# Side-chain swaps in a minibinder against an orphan protein

The target was an orphan protein, or possibly one domain of it: MTTIKDQDHSKNQQLLRNIVLHAVDQANFTIKNLAKRPTVAMLMECENCLTDFMPVVQMIAVDHIEYAPVYDQMATALDAAQIHGEPVLIELN

The starting design was a helical minibinder of 83 residues: SELEEAIEELEEVSEEIKKLDPEAAETLDEQIEDAKKQAARIDSPEEEKALTKLVLKLILMAKKHPKPFVKFLKKQKKIEENN

Predicted starting complex, target first:
Amino acid sequence: MTTIKDQDHSKNQQLLRNIVLHAVDQANFTIKNLAKRPTVAMLMECENCLTDFMPVVQMIAVDHIEYAPVYDQMATALDAAQIHGEPVLIELN
Amino acid sequence: SELEEAIEELEEVSEEIKKLDPEAAETLDEQIEDAKKQAARIDSPEEEKALTKLVLKLILMAKKHPKPFVKFLKKQKKIEENN
Repeated sequence: MTTIKDQDHSKNQQLLRNIVLHAVDQANFTIKNLAKRPTVAMLMECENCLTDFMPVVQMIAVDHIEYAPVYDQMATALDAAQIHGEPVLIELN
Repeated sequence: SELEEAIEELEEVSEEIKKLDPEAAETLDEQIEDAKKQAARIDSPEEEKALTKLVLKLILMAKKHPKPFVKFLKKQKKIEENN
């Protein structure tokens, strides 16, 4: 039987994961939109999404190293979009 | 305590979210109630610090990115309904 505190920890870990998953889903949505319609407006949406969520993911990754690769991929995706207009999708495993 | 202050701030944030989307605010209020229940069960400084960090992350997301935060809350509601 899982204790109530074990349930609390599991729930909190899942909430953090859901925050990161949301950030990934939103970023990938804007990256895919940019790939379909490479306009200045779509680039700005992609940049805004990535720069909005990167600090949140970074803050989570400080205490949860499993999310550091997500932050790194977000930084890579931002650079790729800005420099090359290249869609680089982000994965959360 | 820092945790109590953080929870109070998250309650204020929920009132601001309510102006944008009352359904999202209801979901956030459910998370706040759960945080209060967890706070009542804490018996170590390590547990208190961990929960405080979680609450502060929610506050940051809601204050810096309210529209994406509303979208997250609605997605979180769907996940909880399916569990």

The site lay on the target's helices. At one end were the charged and polar Lys5, Asp8, Lys11 and Asn12. Leu15, Leu16, Ile19, Phe53, Val56, Met59 and Ile60 formed a hydrophobic surface, bordered by Asn18, His22, Gln26, Asp52 and Asp63. The binder faced this site with its second, third and fourth helices and their connecting loops.

All structures and binding changes described here came from computational prediction, not from experiment. Each round made one or more swaps in the binder and compared the variant with the baseline, the best design up to that point.

## Round 1: Q38N

Gln38, on the binder's second helix, rested against target Asp8 and hydrogen-bonded to Asn12. Shortening it to asparagine was predicted to be very harmful. The variant could not be placed reliably on the target. Asparagine keeps the amide but is a methylene shorter, which suggested that reach mattered here.

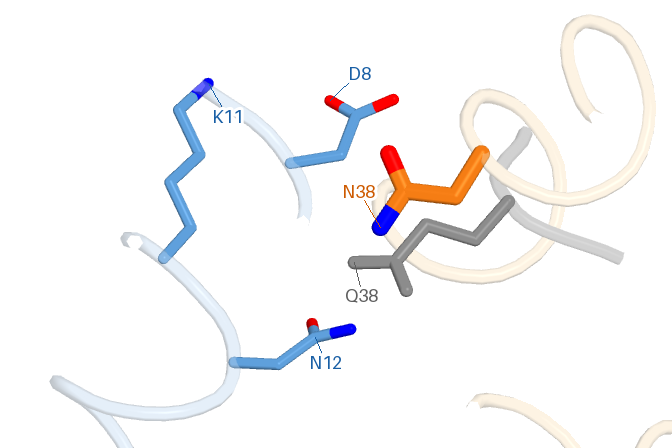
The Q38N swap, with the old side chain in gray, the new one in orange, and target Asp8, Lys11 and Asn12 in blue. Here and below, any dashes link polar atoms that lie close in one sampled model; the text counts only contacts that most of the models share.

## Round 2: H65N

Binder His65, in the loop between the third and fourth helices, touched target Val56. With asparagine in its place, predicted binding was much stronger. Asn65 lay against target Asp52 and hydrogen-bonded to its backbone, while binder Leu60 took up contact with Val56. Binder Met61 and Lys75 also engaged target His22. The small amide probably anchored the loop and helped the flanking helices settle. H65N entered the baseline.

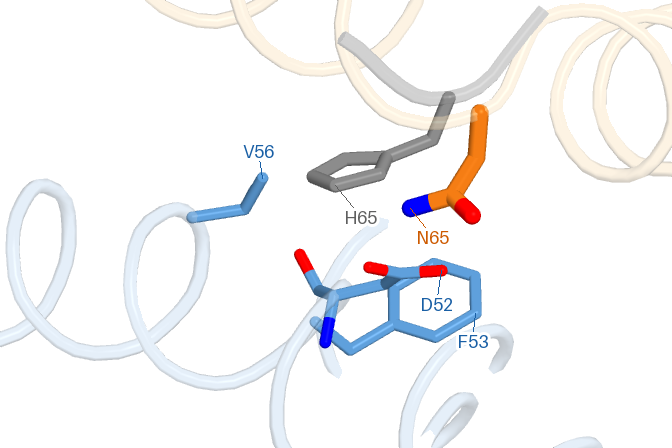
H65N beside target Asp52, Phe53 and Val56.

## Round 3: R41E

Arg41, on the binder's second helix, touched target Ile4, made a backbone hydrogen bond to Lys5 and formed a salt bridge with Asp8. The predicted effect of glutamate here was strongly negative. The backbone bond survived, but the Ile4 contact disappeared and a carboxylate now faced Asp8, probably turning attraction into repulsion.

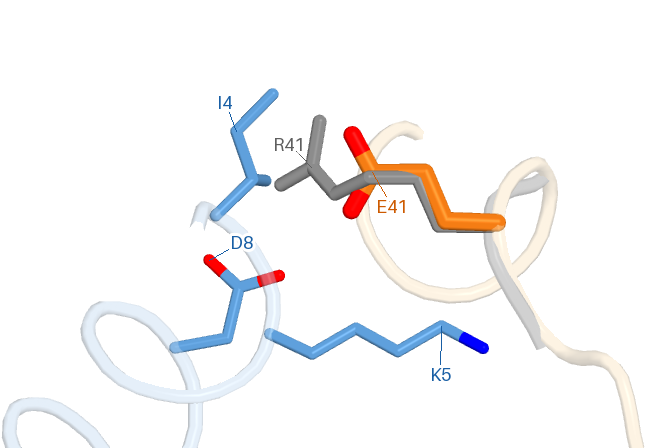
R41E with target Ile4, Lys5 and Asp8.

## Round 4: Q38K, N65H and K75I

Lysine replaced binder Gln38, the partner of target Asp8 and Asn12. Asn65, bonded to target Asp52, reverted to histidine, and fourth-helix Lys75, bonded to target His22, became isoleucine. The combination was predicted to be severely damaging, and no dependable bound arrangement emerged. Undoing H65N probably contributed, although the effects could not be separated.

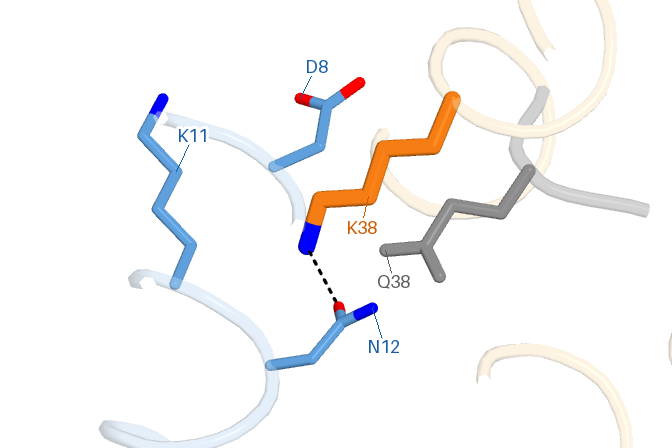
Q38K near target Asp8, Lys11 and Asn12.

## Round 5: Q76F

On the binder's fourth helix, Gln76 lay against target Asn18 and hydrogen-bonded to it. Predicted binding was much weaker with phenylalanine. The ring met target Leu15 instead, and binder Lys75 left target His22 for Asp25. Phenylalanine's side chain cannot replace the amide's hydrogen bond, and the added hydrophobic contact apparently did not compensate.

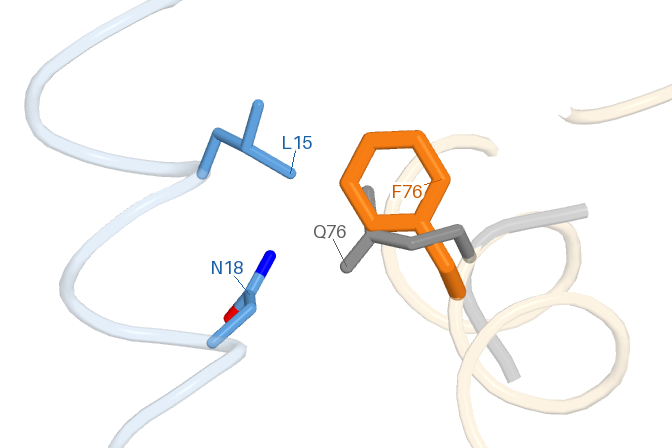
Q76F alongside target Leu15 and Asn18.

## Round 6: D34E, L51K and L54Y

Binder Asp34, on the second helix, formed a salt bridge with target Lys11. On the third helix, Leu51 grazed target Asn12, and Leu54 nestled against target Asn12, Leu15 and Leu16. Swapping them for glutamate, lysine and tyrosine, respectively, had a large negative predicted effect.

Glu34 kept the bridge but approached target Asp8, Lys51 made only glancing contact, and Tyr54 no longer touched Leu15. Repulsion between the acids or a poorly fitting ring could have been responsible.

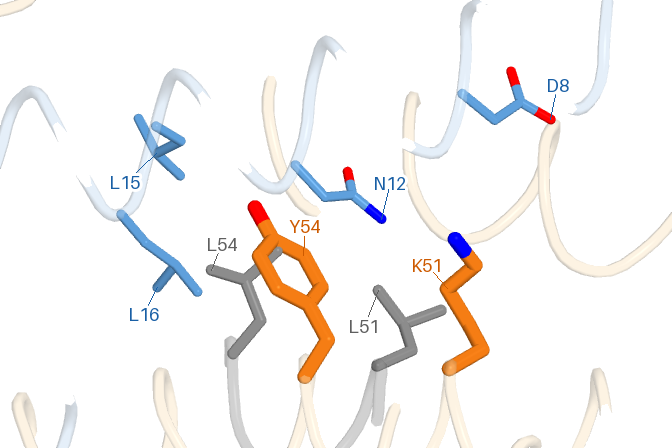
L54Y and L51K facing target Asp8, Asn12, Leu15 and Leu16.

## Round 7: D34E, Q38R and R41K

These swaps all fell on the binder's second helix, where Asp34 paired with target Lys11, Gln38 with target Asn12, and Arg41 with target Asp8. Together they were predicted to be very harmful. The modelled complex was too uncertain for contacts to be read. D34E and R41K both preserved charge, so altered side-chain geometry or the added positive charge at position 38 were plausible causes.

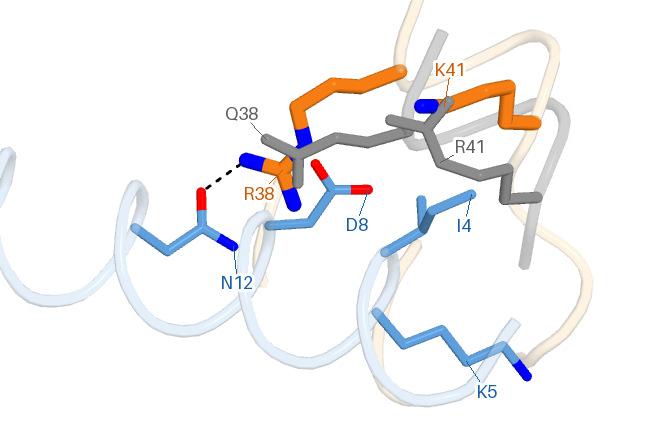
Q38R and R41K with target Ile4, Lys5, Asp8 and Asn12.

## Round 8: K57W

Lys57, on the binder's third helix, lay across target Met59 and Ile60 and formed a salt bridge with Asp63. A swap to tryptophan was predicted to be advantageous. The ring gave up the bridge but covered target Leu16, Met59, Ile60, Asp63 and His64, and binder Leu58 came against target Ile19. Burying nonpolar surface seemed to be worth more here than the charge pair. K57W joined H65N in the baseline.

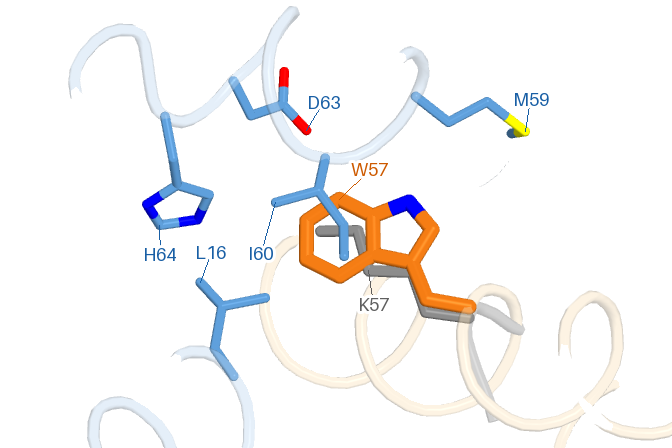
K57W among target Leu16, Met59, Ile60, Asp63 and His64.

## Round 9: E47Q, M61L and Q76K

On the binder's third helix, Glu47 formed a salt bridge with target Lys5, and Met61 touched target Ile19 and Phe53. Binder Gln76 hydrogen-bonded to target Asn18. With all three swapped, predicted binding was far weaker.

Gln47 only brushed Lys5, and Lys76 lay against target Leu15 instead of Asn18. Leu61 kept methionine's partners and added target His22, so the lost polar interactions seemed the likelier cause.

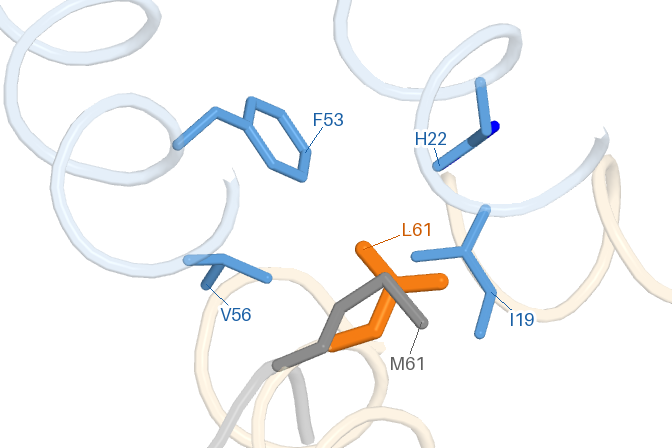
M61L near target Ile19, His22, Phe53 and Val56.

## Round 10: Q38Y

Tyrosine replaced binder Gln38, which touched target Asp8 and hydrogen-bonded to Asn12. This swap was predicted to be highly damaging. The ring touched both residues without making that bond. Binder Asp34 also lost its bridge to target Lys11, and Arg41 its backbone bond to target Lys5, suggesting that the extra bulk disturbed its neighbours along the helix.

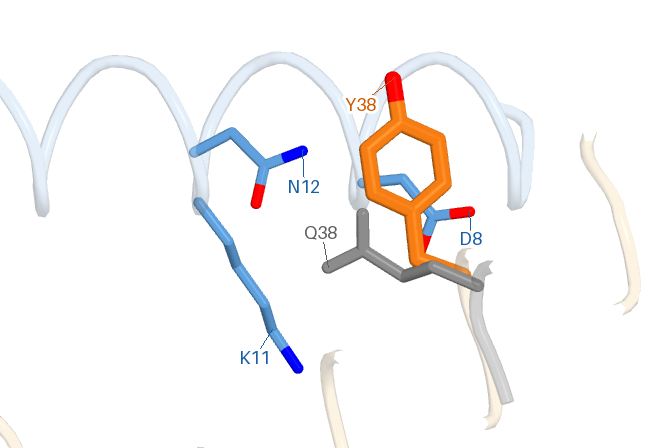
Q38Y beside target Asp8, Lys11 and Asn12.

## Round 11: L51Y, L60M and Q76K

Before these swaps, binder Leu51 just reached target Asn12, third-helix Leu60 sat against target Val56, and Gln76 bonded to target Asn18. The joint predicted effect was strongly negative. With no trustworthy placement of the variant, contacts could not explain the result, though it shared Q76K with round 9.

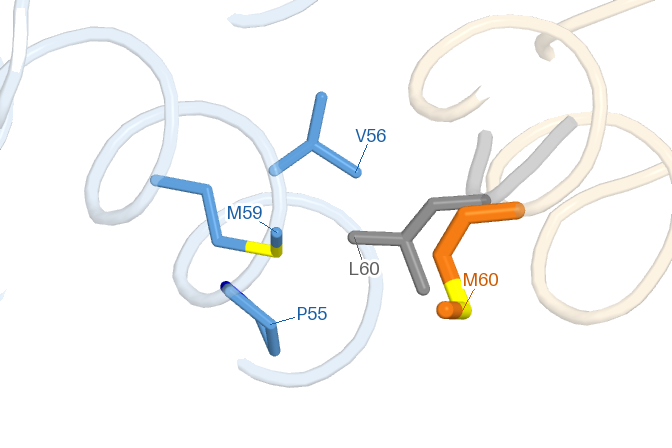
L60M, with the variant overlaid on the earlier design's pose, near target Pro55, Val56 and Met59.

## Round 12: F72W

Phe72, on the binder's fourth helix, fitted among target Leu15, Asn18, Ile19 and His22. Enlarging it to tryptophan made predicted binding much weaker. The indole hydrogen-bonded to the backbone of Asn18 but lost Ile19, and binder Asn65 lost a hydrogen bond to target Asp52. The larger ring probably could not sit as snugly as phenylalanine.

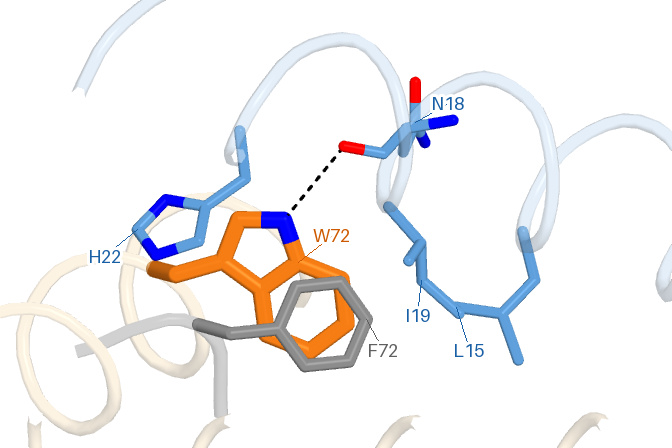
F72W among target Leu15, Asn18, Ile19 and His22.

## Round 13: K53H, L60M and K71H

Binder Lys53, on the third helix, formed a salt bridge with target Asp63, Leu60 touched target Val56, and fourth-helix Lys71 skimmed target His22 and Gln26. Changing both lysines to histidine and the leucine to methionine was predicted to be very harmful.

His53 made only a hydrogen bond to Asp63, Met60 added target Met59, and His71 stayed peripheral. Histidine is mostly neutral, so the lost charge pair was one possible cause.

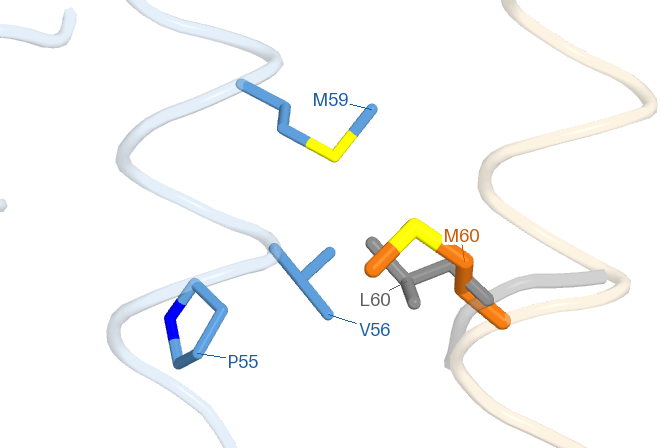
L60M against target Pro55, Val56 and Met59.

## Round 14: E47R

Binder Glu47, a salt-bridge partner of target Lys5, became arginine. Predicted binding was weaker. Arg47 lay along Lys5 and hydrogen-bonded to its backbone, while binder Arg41 lost its own backbone bond to that residue. The new contacts may have partly offset the loss of charge attraction.

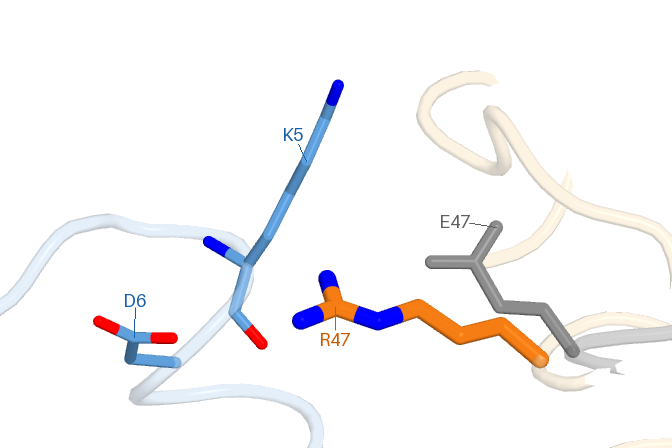
E47R next to target Lys5 and Asp6.

## Round 15: R41E

In the baseline containing Trp57, binder Arg41 still engaged target Ile4, Lys5 and Asp8. Glutamate was again predicted to be severely damaging. As in round 3, it kept only the backbone bond, and both it and binder Asp34 lay close to target Asp8. This clustering of negative charge was the likely reason in both backgrounds.

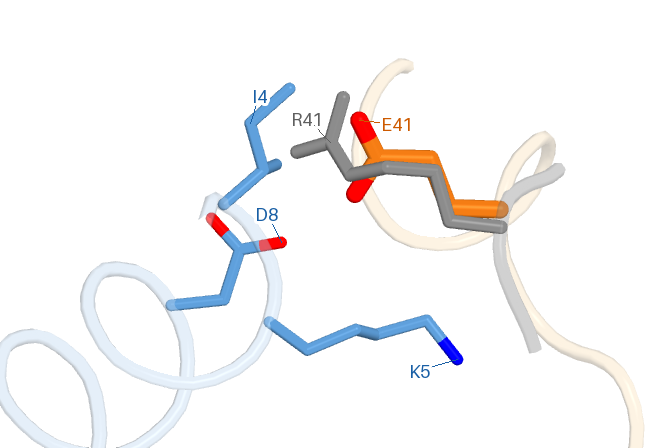
R41E facing target Ile4, Lys5 and Asp8.

## Round 16: W57I, K64N and P68S

Binder Trp57 covered the patch around target Met59 and Ile60. Lys64, ending the binder's third helix, touched target Asp52, while Pro68, on the fourth, touched target Phe53 and made a backbone hydrogen bond to His22. Swapping them for isoleucine, asparagine and serine, respectively, was predicted to be helpful.

Ile57 retained Met59 and Ile60, and Asn64 hydrogen-bonded to the backbone of Asp52. Ser68 kept proline's contacts and added hydrogen bonds to target His22 and Gln26. Extra polar bonding around a preserved hydrophobic contact may have explained the gain, but no single swap could be credited. All three entered the baseline.

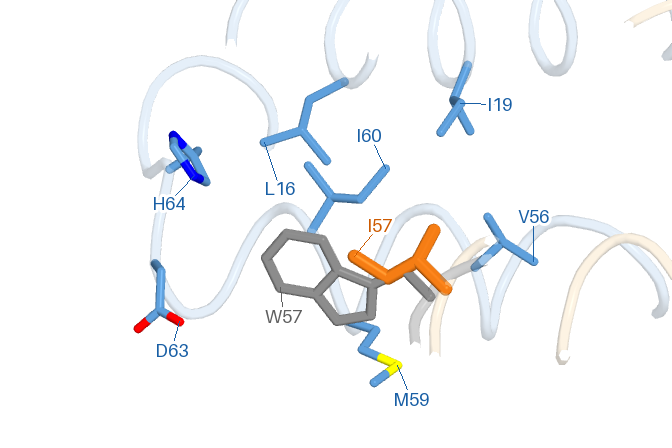
W57I with target Leu16, Ile19, Val56, Met59, Ile60, Asp63 and His64.

## Round 17: E47D, I57V and S68Q

Binder Glu47 paired with target Lys5, Ile57 touched target Met59 and Ile60, and Ser68 engaged target His22, Gln26 and Phe53. Shortening the first two and lengthening the third was predicted to be harmless, with no clear gain. Each replacement kept those partners, and Asp47 added a hydrogen bond to target His9. Preserved chemistry probably explained the tolerance, and the baseline stayed as it was.

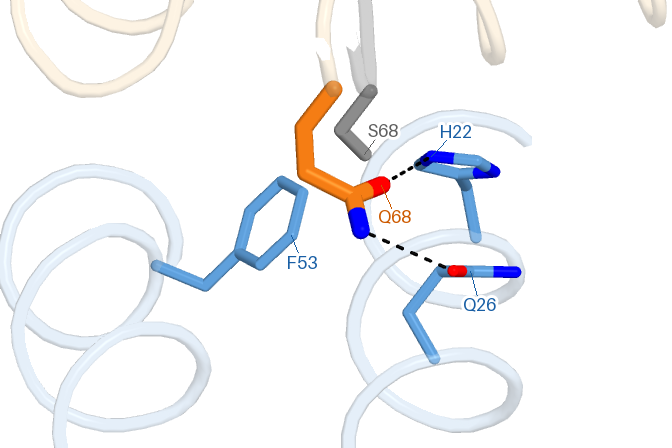
S68Q beside target His22, Gln26 and Phe53.

## Round 18: D43E

Asp43, in the loop after the binder's second helix, formed a salt bridge with target Lys5. The predicted effect of glutamate was roughly neutral. Glu43 kept the bridge and added packing against Lys5, which suggested that charge mattered more than length here. The swap was not carried forward.

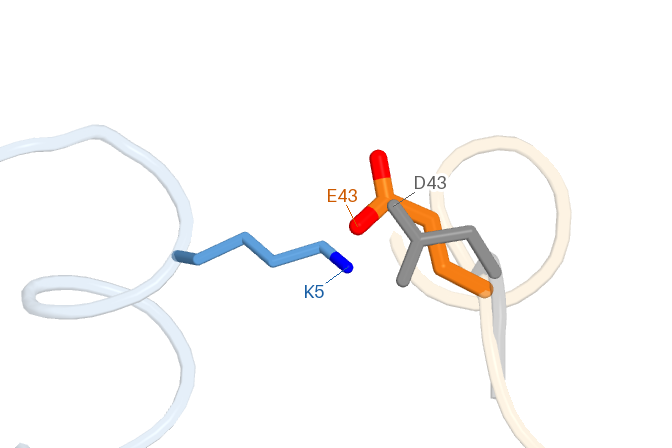
D43E next to target Lys5.

## Round 19: D43E, P45E and K49E

The swap of binder Asp43, the partner of target Lys5, was combined with glutamates at Pro45 and Lys49, third-helix residues with no lasting hold on the target. The set was predicted to be tolerated, leaving binding about the same. Glu43 kept the bridge, while Glu45 and Glu49 found no stable partners, which probably explained their lack of influence. The baseline was retained.

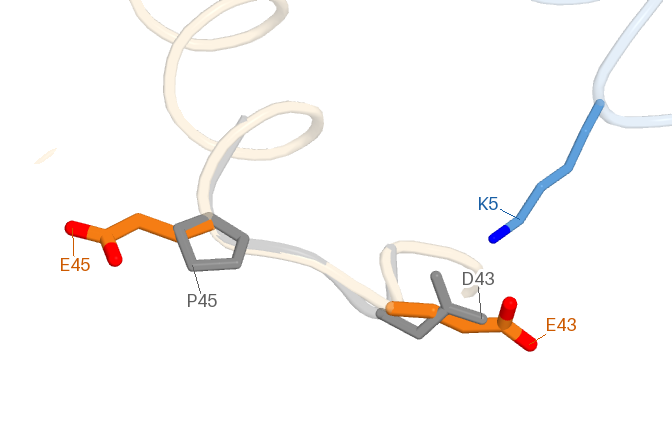
D43E and P45E with target Lys5.

## The resulting design and what the target favored

The best design came from round 16 and differed from the start by K57I, K64N, H65N and P68S: SELEEAIEELEEVSEEIKKLDPEAAETLDEQIEDAKKQAARIDSPEEEKALTKLVLILILMAKNNPKSFVKFLKKQKKIEENN

Its predicted binding was much stronger than that of the starting design, and its interface was modelled with confidence.

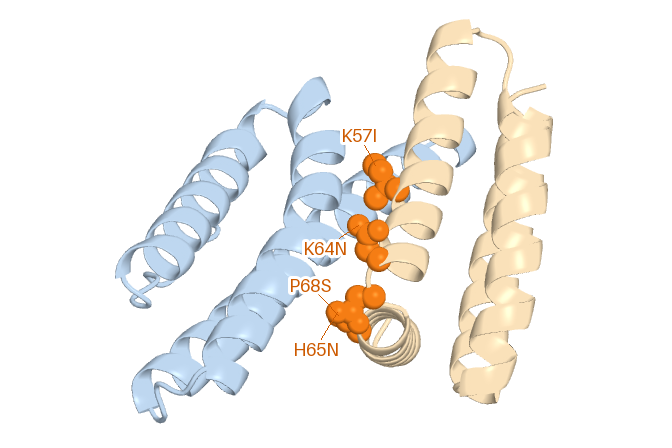
The whole final complex, with the target in pale blue, the binder in pale orange, and side chains that differ from the start as orange spheres.

At the charged end of the site, the predictions favored binder Arg41 opposite target Asp8, and Gln38 reaching target Asn12. Acids of either length suited binder positions 43 and 47 beside target Lys5. Binder Asp34 and Lys53 supplied further salt bridges to target Lys11 and Asp63, though neither was varied alone.

Over the hydrophobic surface, the favored design placed binder Leu54, Leu60, Met61 and Phe72, with a nonpolar side chain at position 57. At the border, the predictions preferred neutral hydrogen-bonding groups: Asn65 at target Asp52, Gln76 at target Asn18 and, as part of a combined change, binder Asn64 and Ser68.

The predictions argued against reversing the charge at binder positions 41 and 47, shortening or enlarging Gln38, trading the amide of Gln76 for a ring, and enlarging Phe72 to tryptophan.